The surface that this nanobody covered on its target, an HNH domain-containing protein from Clostridium, brought together the loops near the start of the chain and the exposed face of a helix. All structures and outcomes described here were model predictions, and experiments might show something different.

Target sequence: MSYKHCVNCGSTRLLQKHHVIHRSECGALIHCKKNLVYLCRKCHTEETYAVHQKNGHELDIKLKLEFQNWLESVFTEDRYTLDEIRKKLDISKDAARSLSKLMDIDRGAYCREDIIRTAMGGKIIDLEEIK

Starting nanobody: EVQLVESGGGLVQPGGSLRLSCAASGRTFSGYAMGWFRQAPGKGRELVASISHFGLLTYYPDSVEGRFTISRDNAKRMVYLQMNSLRAEDTAVYYCAAAEGGAFDPGSYYWGQGTQVTVSS

Here is the predicted structure of the unmutated complex.
Amino acid sequence: MSYKHCVNCGSTRLLQKHHVIHRSECGALIHCKKNLVYLCRKCHTEETYAVHQKNGHELDIKLKLEFQNWLESVFTEDRYTLDEIRKKLDISKDAARSLSKLMDIDRGAYCREDIIRTAMGGKIIDLEEIK
Amino acid sequence: EVQLVESGGGLVQPGGSLRLSCAASGRTFSGYAMGWFRQAPGKGRELVASISHFGLLTYYPDSVEGRFTISRDNAKRMVYLQMNSLRAEDTAVYYCAAAEGGAFDPGSYYWGQGTQVTVSS
Repeated sequence: MSYKHCVNCGSTRLLQKHHVIHRSECGALIHCKKNLVYLCRKCHTEETYAVHQKNGHELDIKLKLEFQNWLESVFTEDRYTLDEIRKKLDISKDAARSLSKLMDIDRGAYCREDIIRTAMGGKIIDLEEIK
Repeated sequence: EVQLVESGGGLVQPGGSLRLSCAASGRTFSGYAMGWFRQAPGKGRELVASISHFGLLTYYPDSVEGRFTISRDNAKRMVYLQMNSLRAEDTAVYYCAAAEGGAFDPGSYYWGQGTQVTVSS
């Protein structure tokens, strides 16, 4: 049995897919499954606390930090080839090629910090800045 | 795939407390969002707590908010449900569930076999 629900409020109604890292932030992740969450219409767009509304910053940051922590958990080595990056993110070869254009290559590989920062749309979230 | 085993259920008086545990084995535990569901006789399963992969998002329905707390220890591959101020209507089989993916993907939940919680005077 499937129990799809809003990651913020648990509602099972009017669920919409939300890209944690937006296409404008990193288009290579548009089909990355870890970059997708479900939010109900209220938490996605309608209420003042919704992720796309003026007071949605806290939810947006929590979602992005969860994604960043996932990246940190799968990229544990110093350097990765493009094919290794593609497999860990579970994205297409075309998406991986698009991602590679945003990073510097050194001796056939990409450094961990560059991979994570680029996948986050260029900005690493610091937990202390949330306070 | 992941295998889940619940423990900690039992008989308790109204107002009492129980702590349920869920031990996970298999693939990387941090790859799963986790939840606790319950099923009372003659009713469907209902979500009573969920926790994101790294614990930054938690959810509780109104019926248990303030009384139940979900937590996880990724290093030990454990999920917990602390249940306080228990009421007769909390009587149910409690199930640990794991959802693969960056979200609670509706296509695949892995389920434990359940542990009975009975709240009775």

Residues are numbered sequentially along each chain, without an antibody numbering scheme. In the starting model, the binder's CDR2 wrapped around the target's helical Glu66, hydrogen bonding to it through Ser52 and the backbone from His53 to Leu56. CDR3 and the framework lay against the target's Tyr3, Lys4, His5 and Val7, while CDR1 reached its Lys34. Each variant was built on, and compared with, the best design so far, called the incumbent.

The affinity of the variant carrying Tyr59 to Phe and Phe104 to Leu, set against the starting design, was predicted to come out about even. In CDR2, Phe59 still rested on the target's Cys9 and Gly10, suggesting that the ring could serve without its hydroxyl. In CDR3, residue 104 left the target's Val7 for Lys17 and Leu36 and made a backbone hydrogen bond to Tyr38. Neither change was kept.

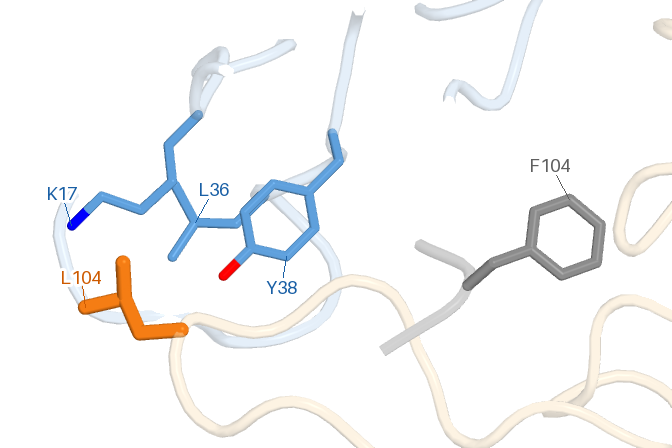
Phe104 to Leu near the target's Lys17, Leu36 and Tyr38, with the old binder laid onto the new pose, the old side chain gray, the new one orange and target residues blue. Here and below, any dashes link polar atoms that lie close in one sampled model; the text goes by what most predictions agree on, which may be fewer bonds.

The effect of Leu57 to Ile and Gly102 to Val on binding was computed to be roughly neutral. Ile57 in CDR2 lay against the target's Lys62 and Leu63, as its isomer had, while Val102 in CDR3, like the glycine, only grazed the region around Lys33 and Leu36. The starting design remained the incumbent.

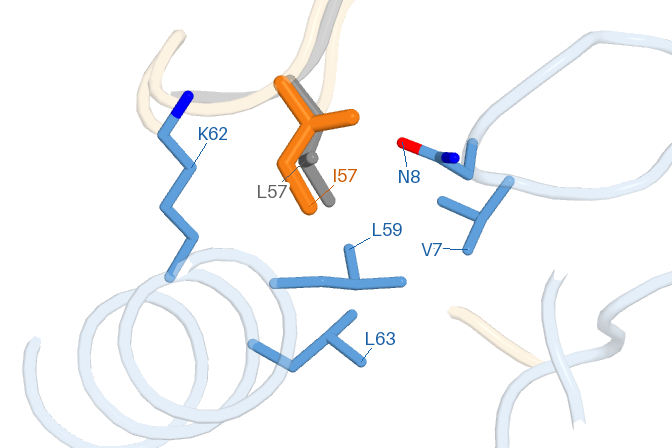
Leu57 to Ile beside the target's Val7, Leu59, Lys62 and Leu63.

With Tyr59 to Asp installed, the nanobody was predicted to be a far inferior binder. The tyrosine had covered the target's Cys9 and Gly10, whereas the variant could not be placed reliably. A short, charged side chain was presumably a poor substitute for a ring lying flat on that loop.

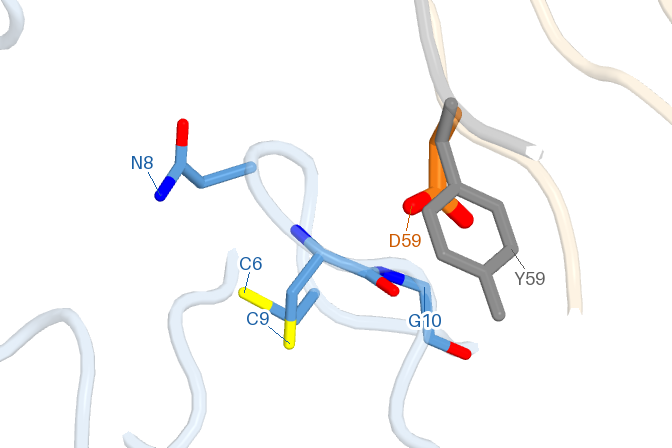
Tyr59 to Asp beside the target's Cys6, Asn8, Cys9 and Gly10.

If Leu56 to Arg were tested, it would be expected to finish far behind the incumbent. This CDR2 leucine had leaned on the target's Leu65 and Glu66, and with arginine no dependable binding mode emerged. Despite the nearby glutamate, the site seemed to favor a nonpolar side chain over a positive charge.

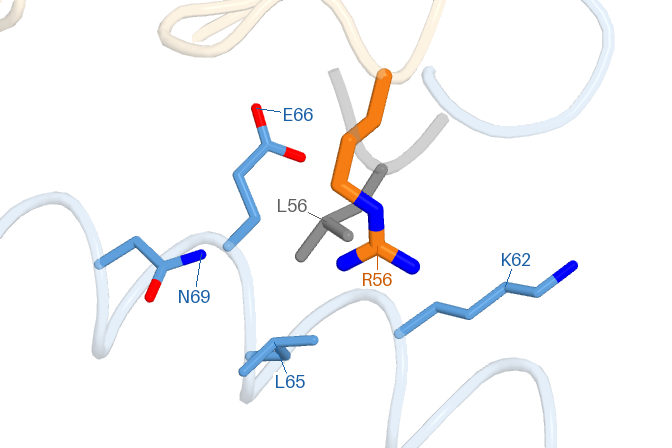
Leu56 to Arg beside the target's Lys62, Leu65, Glu66 and Asn69.

The modelled affinity of the variant combining Phe54 to His and Tyr59 to Trp fell far below the incumbent's. Phe54 in CDR2 had rested on the target's Glu66, Asn69 and Trp70, and Tyr59 on Cys9 and Gly10. The variant's placement was uncertain, and either the smaller, more polar ring at 54 or the bulkier one at 59 could have been responsible.

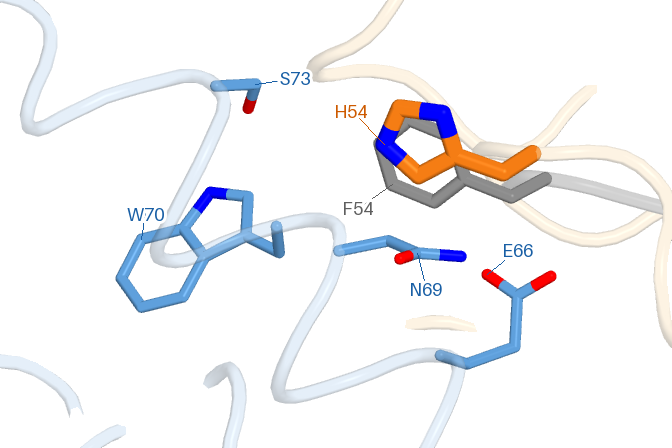
Phe54 to His beside the target's Glu66, Asn69, Trp70 and Ser73.

The predicted effect of Leu57 to Ile and Ser108 to Tyr on binding was positive. In CDR3, Ser108 had made no lasting contact, but Tyr108 lay against the target's Tyr3 and His5, hydrogen bonded to His5 and paired backbone to backbone with Tyr3. The binder's Arg45 and Tyr109 released Tyr3 as Leu47 moved onto it, and Ile57 added the target's Val7 to its partners. Since Ile57 had appeared earlier without benefit, the tyrosine was the likelier contributor, though it was not tried alone. Both changes entered the new incumbent.

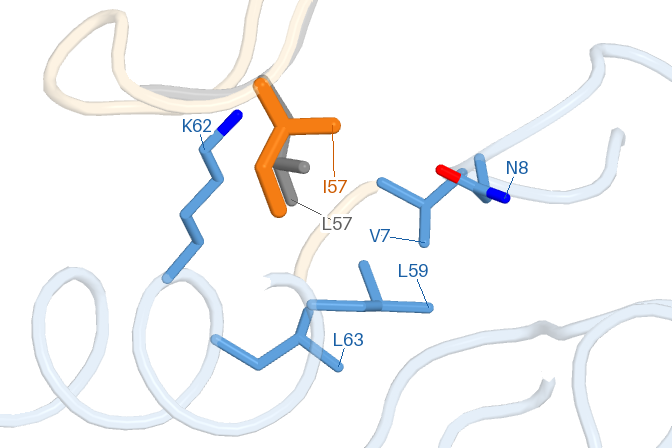
Leu57 to Ile among the target's Val7, Asn8, Leu59, Lys62 and Leu63.

With Gly31 to His and Ser52 to Pro in place, the nanobody was expected to bind much more weakly. Gly31 in CDR1 had made a backbone hydrogen bond to the target's Lys34, and Ser52 had bonded to Glu66, but the variant gave no trustworthy complex. Proline lacks a hydroxyl and constrains the backbone, which may have disrupted CDR2, although the histidine could also have contributed.

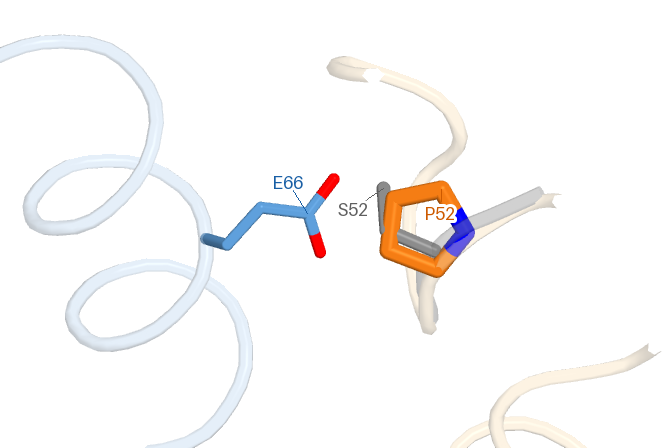
Ser52 to Pro beside the target's Glu66.

A test of Gly31 to Tyr with Pro106 to Ile would be expected to put the variant about level with the incumbent. Tyr31 kept the backbone bond to the target's Lys34 and also leaned on it, while the binder's His53 gained a bond to that lysine. In CDR3, however, Ile106 lost the proline's backbone bond to the target's Ser2, and Tyr59 lost one to the backbone of Cys9. Gains and losses may have cancelled, and the incumbent stayed.

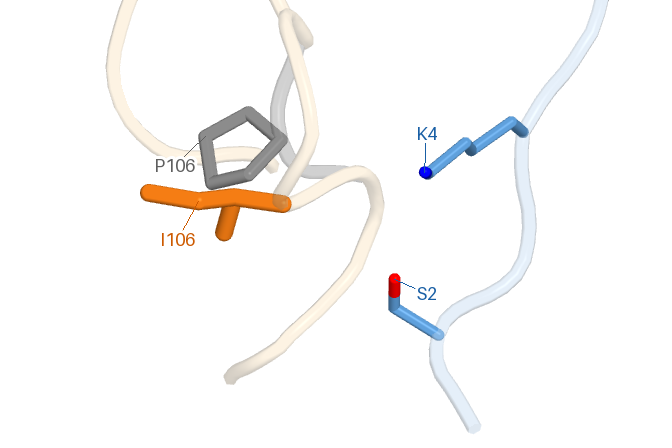
Pro106 to Ile near the target's Ser2 and Lys4.

The computed affinity of the Gly55 to Thr variant came out far behind the incumbent's. Gly55 had been part of the CDR2 backbone that held the target's Glu66, and the threonine version found no convincing position. Glycine can adopt turn conformations that are costly for other residues, and this loop probably needed that freedom.

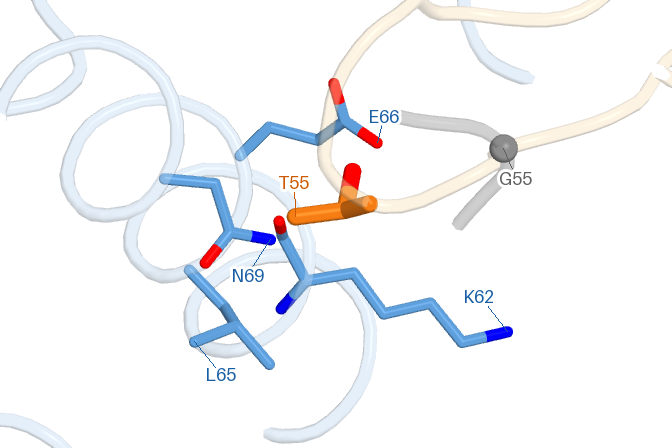
Gly55 to Thr near the target's Lys62, Leu65, Glu66 and Asn69, with the variant laid onto the earlier design's pose.

The effect of Phe54 to Tyr and Tyr109 to Val on binding was predicted to be negative. Tyr54 retained the phenylalanine's contacts and added a hydrogen bond to the target's Ser73. In CDR3, Val109 scarcely reached the target's Ser2, on which the tyrosine had rested, and the binder's Tyr59 lost its bond to Cys9. The added hydrogen bond was not enough to make the pair worthwhile.

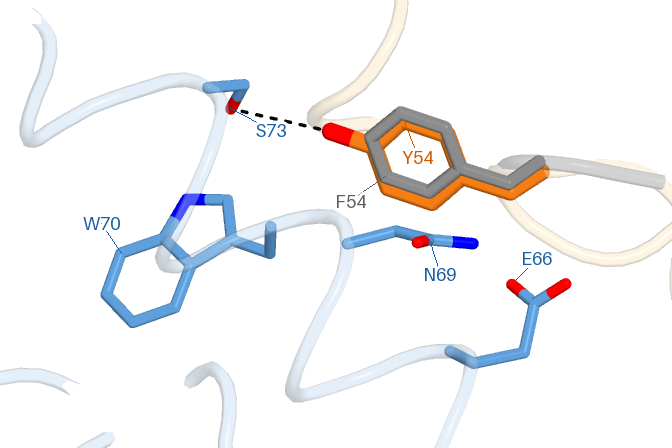
Phe54 to Tyr beside the target's Glu66, Asn69, Trp70 and Ser73.

With Tyr59 to Arg and Phe104 to Val installed, the design was modelled as a much poorer binder. Arg59 still bonded to the backbone of the target's Cys9, but covered Asn8 and Cys9 instead of Cys9 and Gly10. Residue 104 was marginal both before and after. The result fitted a preference for a six-membered aromatic ring at 59, though the modest contact changes did not account for its size.

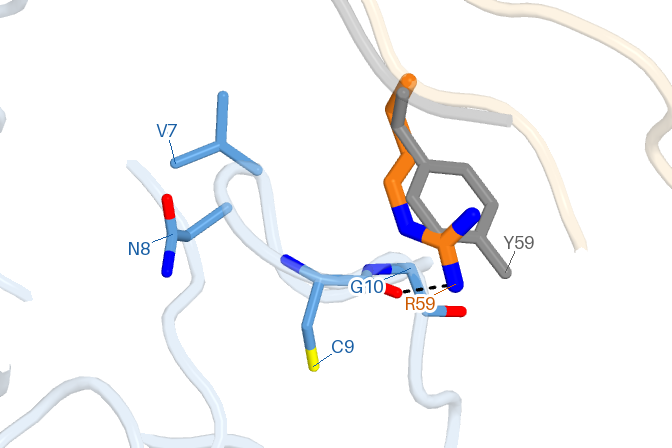
Tyr59 to Arg beside the target's Val7, Asn8, Cys9 and Gly10.

If His53 to Ala were tested, it would be expected to come out ahead of the incumbent. Histidine and alanine both held the target's Glu66 through the CDR2 backbone, so the contacts did not explain the gain. Possibly the imidazole had imposed a steric or desolvation cost without repaying it. Ala53 was carried forward.

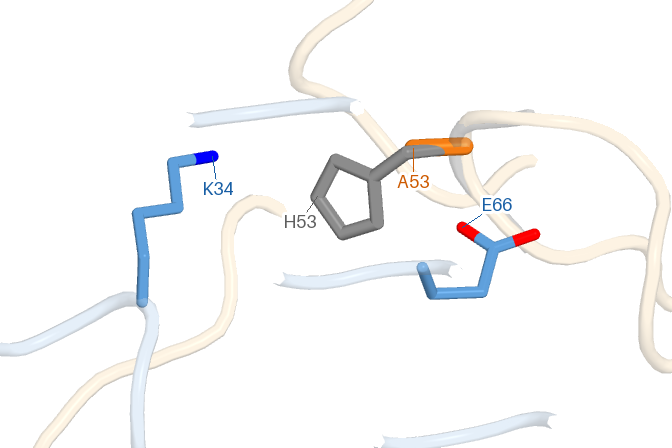
His53 to Ala near the target's Lys34 and Glu66.

The affinity of the variant with Gly55 to Leu and Tyr108 to Ser was predicted to trail the incumbent's by a wide margin. Leu55 kept its backbone bond to the target's Glu66 and reached Lys62 and Leu65, but the binder shifted, pulling its Ser52 off Glu66 and its Leu56 off Leu65. Ser108 gave up the tyrosine's hold on the target's Tyr3 and His5. Both changes plausibly did harm.

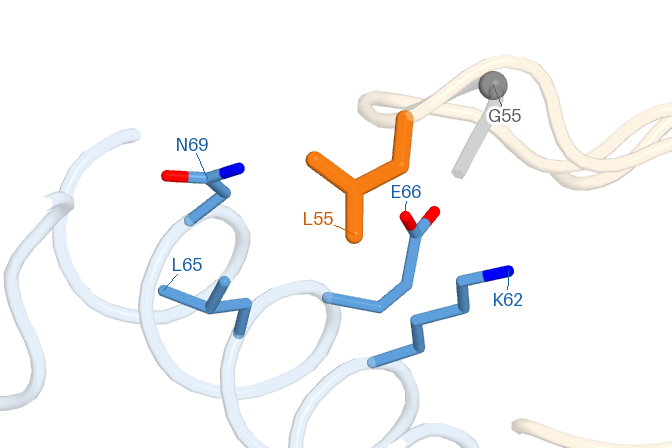
Gly55 to Leu beside the target's Lys62, Leu65, Glu66 and Asn69.

The modelled effect of Leu56 to Phe and Gly102 to Trp on binding was close to neutral. Phe56 preserved the leucine's contacts and reached the target's Leu127. Where the glycine had hardly touched, Trp102 pressed against the target's Val20, Lys34, Val37, Leu63 and Glu66 and bonded to the backbone of Lys34. The binder's Phe104 also settled on His5 and Val7. Why this broader interface brought no advantage was unclear, and neither change was retained.

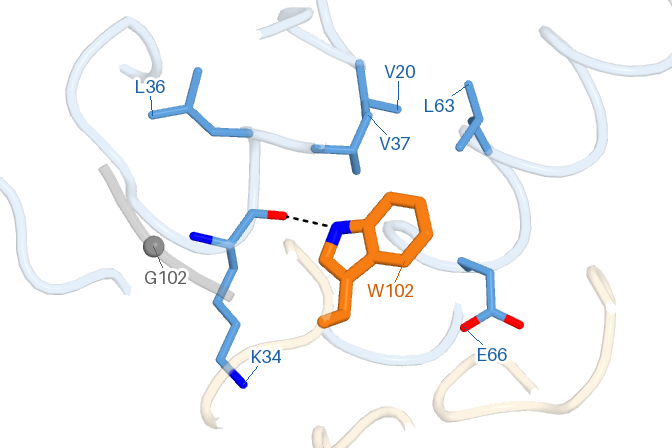
Gly102 to Trp among the target's Val20, Lys34, Val37, Leu63 and Glu66, with the old binder laid onto the new pose.

With Gly102 to Val and Asp105 to Gly installed, the nanobody was predicted to be a superior binder. Val102 now nestled against the target's Lys34, Glu66 and Trp70. Residue 105 traded a salt bridge with the target's Lys4 for backbone pairing with the strand residue Leu36. The binder's Glu100 formed a salt bridge with Lys33, and its Phe104 met His5 and Val7. Valine had made little contact in its earlier setting, so the flexible glycine may have let CDR3 reseat itself. The pair was adopted together.

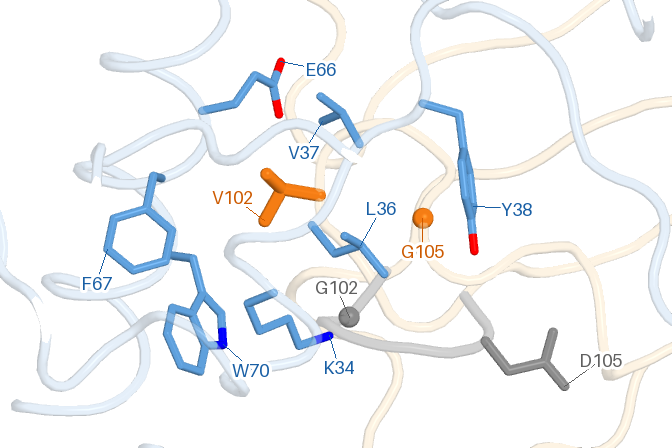
Gly102 to Val and Asp105 to Gly near the target's Lys34, Leu36, Glu66 and Trp70, with the old binder laid onto the new pose.

If Ser30 to Ala and Ser52 to Arg were tested together, they would be expected to fall well short of the incumbent. Ser30 in CDR1 had only brushed the target, and Ala30 made no consistent contact. Arg52 formed a salt bridge with the target's Glu66 and reached Val7, but the backbone bonds from the binder's Ala53 and Phe54 to Glu66 vanished, as did that from Gly31 to Lys34. Despite new CDR3 contacts, the long side chain seemed to disrupt more than its charge repaid.

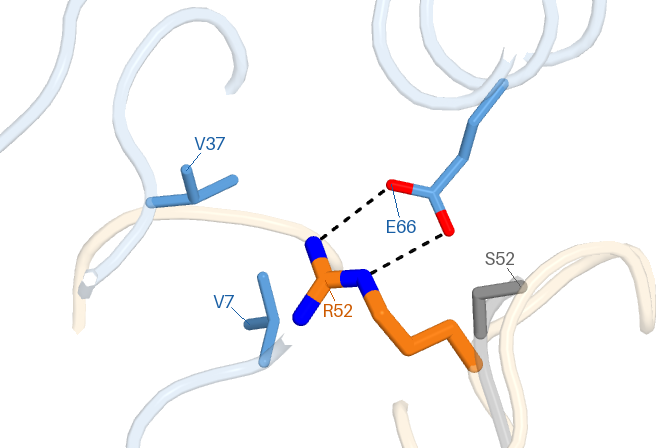
Ser52 to Arg beside the target's Val7, Val37 and Glu66.

The predicted affinity of the variant bearing Gly31 to Asp and Tyr109 to Asp came out behind the incumbent's. Asp31 bonded to the target's Trp70 and leaned on Lys34, but lost the backbone bond to that lysine. Asp109 kept a hydrogen bond to the target's Ser2 without the ring's packing. The binder's Glu100 switched its salt bridge from Lys33 to Lys34 and lost its own backbone bond there, so the new polar contacts may have displaced better ones.

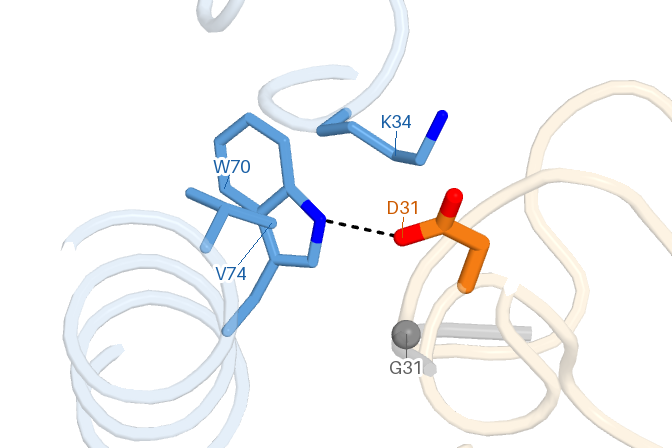
Gly31 to Asp near the target's Lys34, Trp70 and Val74.

The effect of Gly101 to Asp on binding was computed to be strongly negative. Like the glycine, this CDR3 aspartate merely skimmed the target's Lys33 and Lys34. Meanwhile the binder's Glu100 lost its salt bridge with Lys33, Tyr109 its bond to Ser2, and Leu56 its contact with Lys62. Replacing the glycine probably disturbed the loop, with no new ion pair in return.

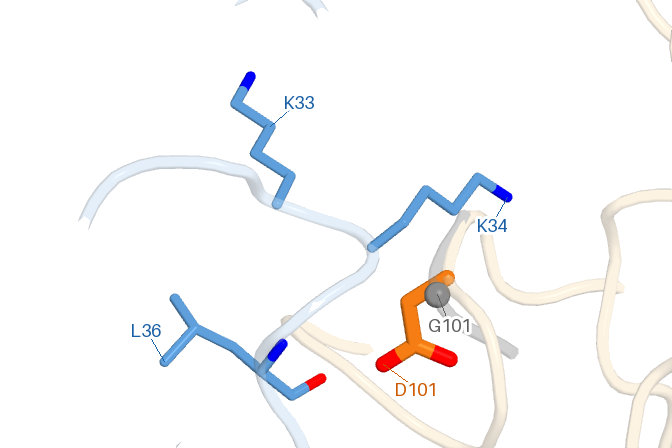
Gly101 to Asp near the target's Lys33, Lys34 and Leu36.

The best design overall carried His53 to Ala, Leu57 to Ile, Gly102 to Val, Asp105 to Gly and Ser108 to Tyr. It was predicted to bind far better than the starting nanobody, through a confidently modelled interface.

Final nanobody: EVQLVESGGGLVQPGGSLRLSCAASGRTFSGYAMGWFRQAPGKGRELVASISAFGLITYYPDSVEGRFTISRDNAKRMVYLQMNSLRAEDTAVYYCAAAEGVAFGPGYYYWGQGTQVTVSS

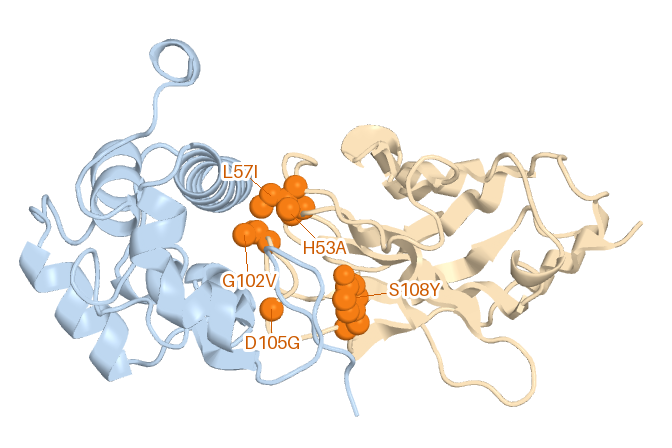
The whole final complex, with the target pale blue, the binder pale orange and the side chains that differ from the start as orange spheres.

The predictions favored a binder that held the target's Glu66 with a small hydroxyl at 52 and the backbone of residues 53 to 56, with alanine at 53 and glycine at 55. Around that anchor they favored nonpolar side chains: phenylalanine at 54 against the target's Trp70, leucine or phenylalanine at 56 against Leu65, and isoleucine or leucine at 57 against Leu63. Tyrosine or phenylalanine at 59 suited the target's Cys9 and Gly10.

In CDR3, the preferred arrangement had glutamate at 100 facing the target's Lys33, valine at 102 and glycines at 101 and 105, the latter pairing with the backbone of Leu36. Phe104, Tyr108 and Tyr109, helped by framework Phe37, Leu47 and Trp111, covered the start of the target chain. The predictions disfavored a side chain at 55, charge at 56, 59 or 101, and variants with proline or arginine at 52. Complementary charges and extra contacts did not in themselves improve predicted binding, and preserving the backbone hydrogen bonds appeared to matter more.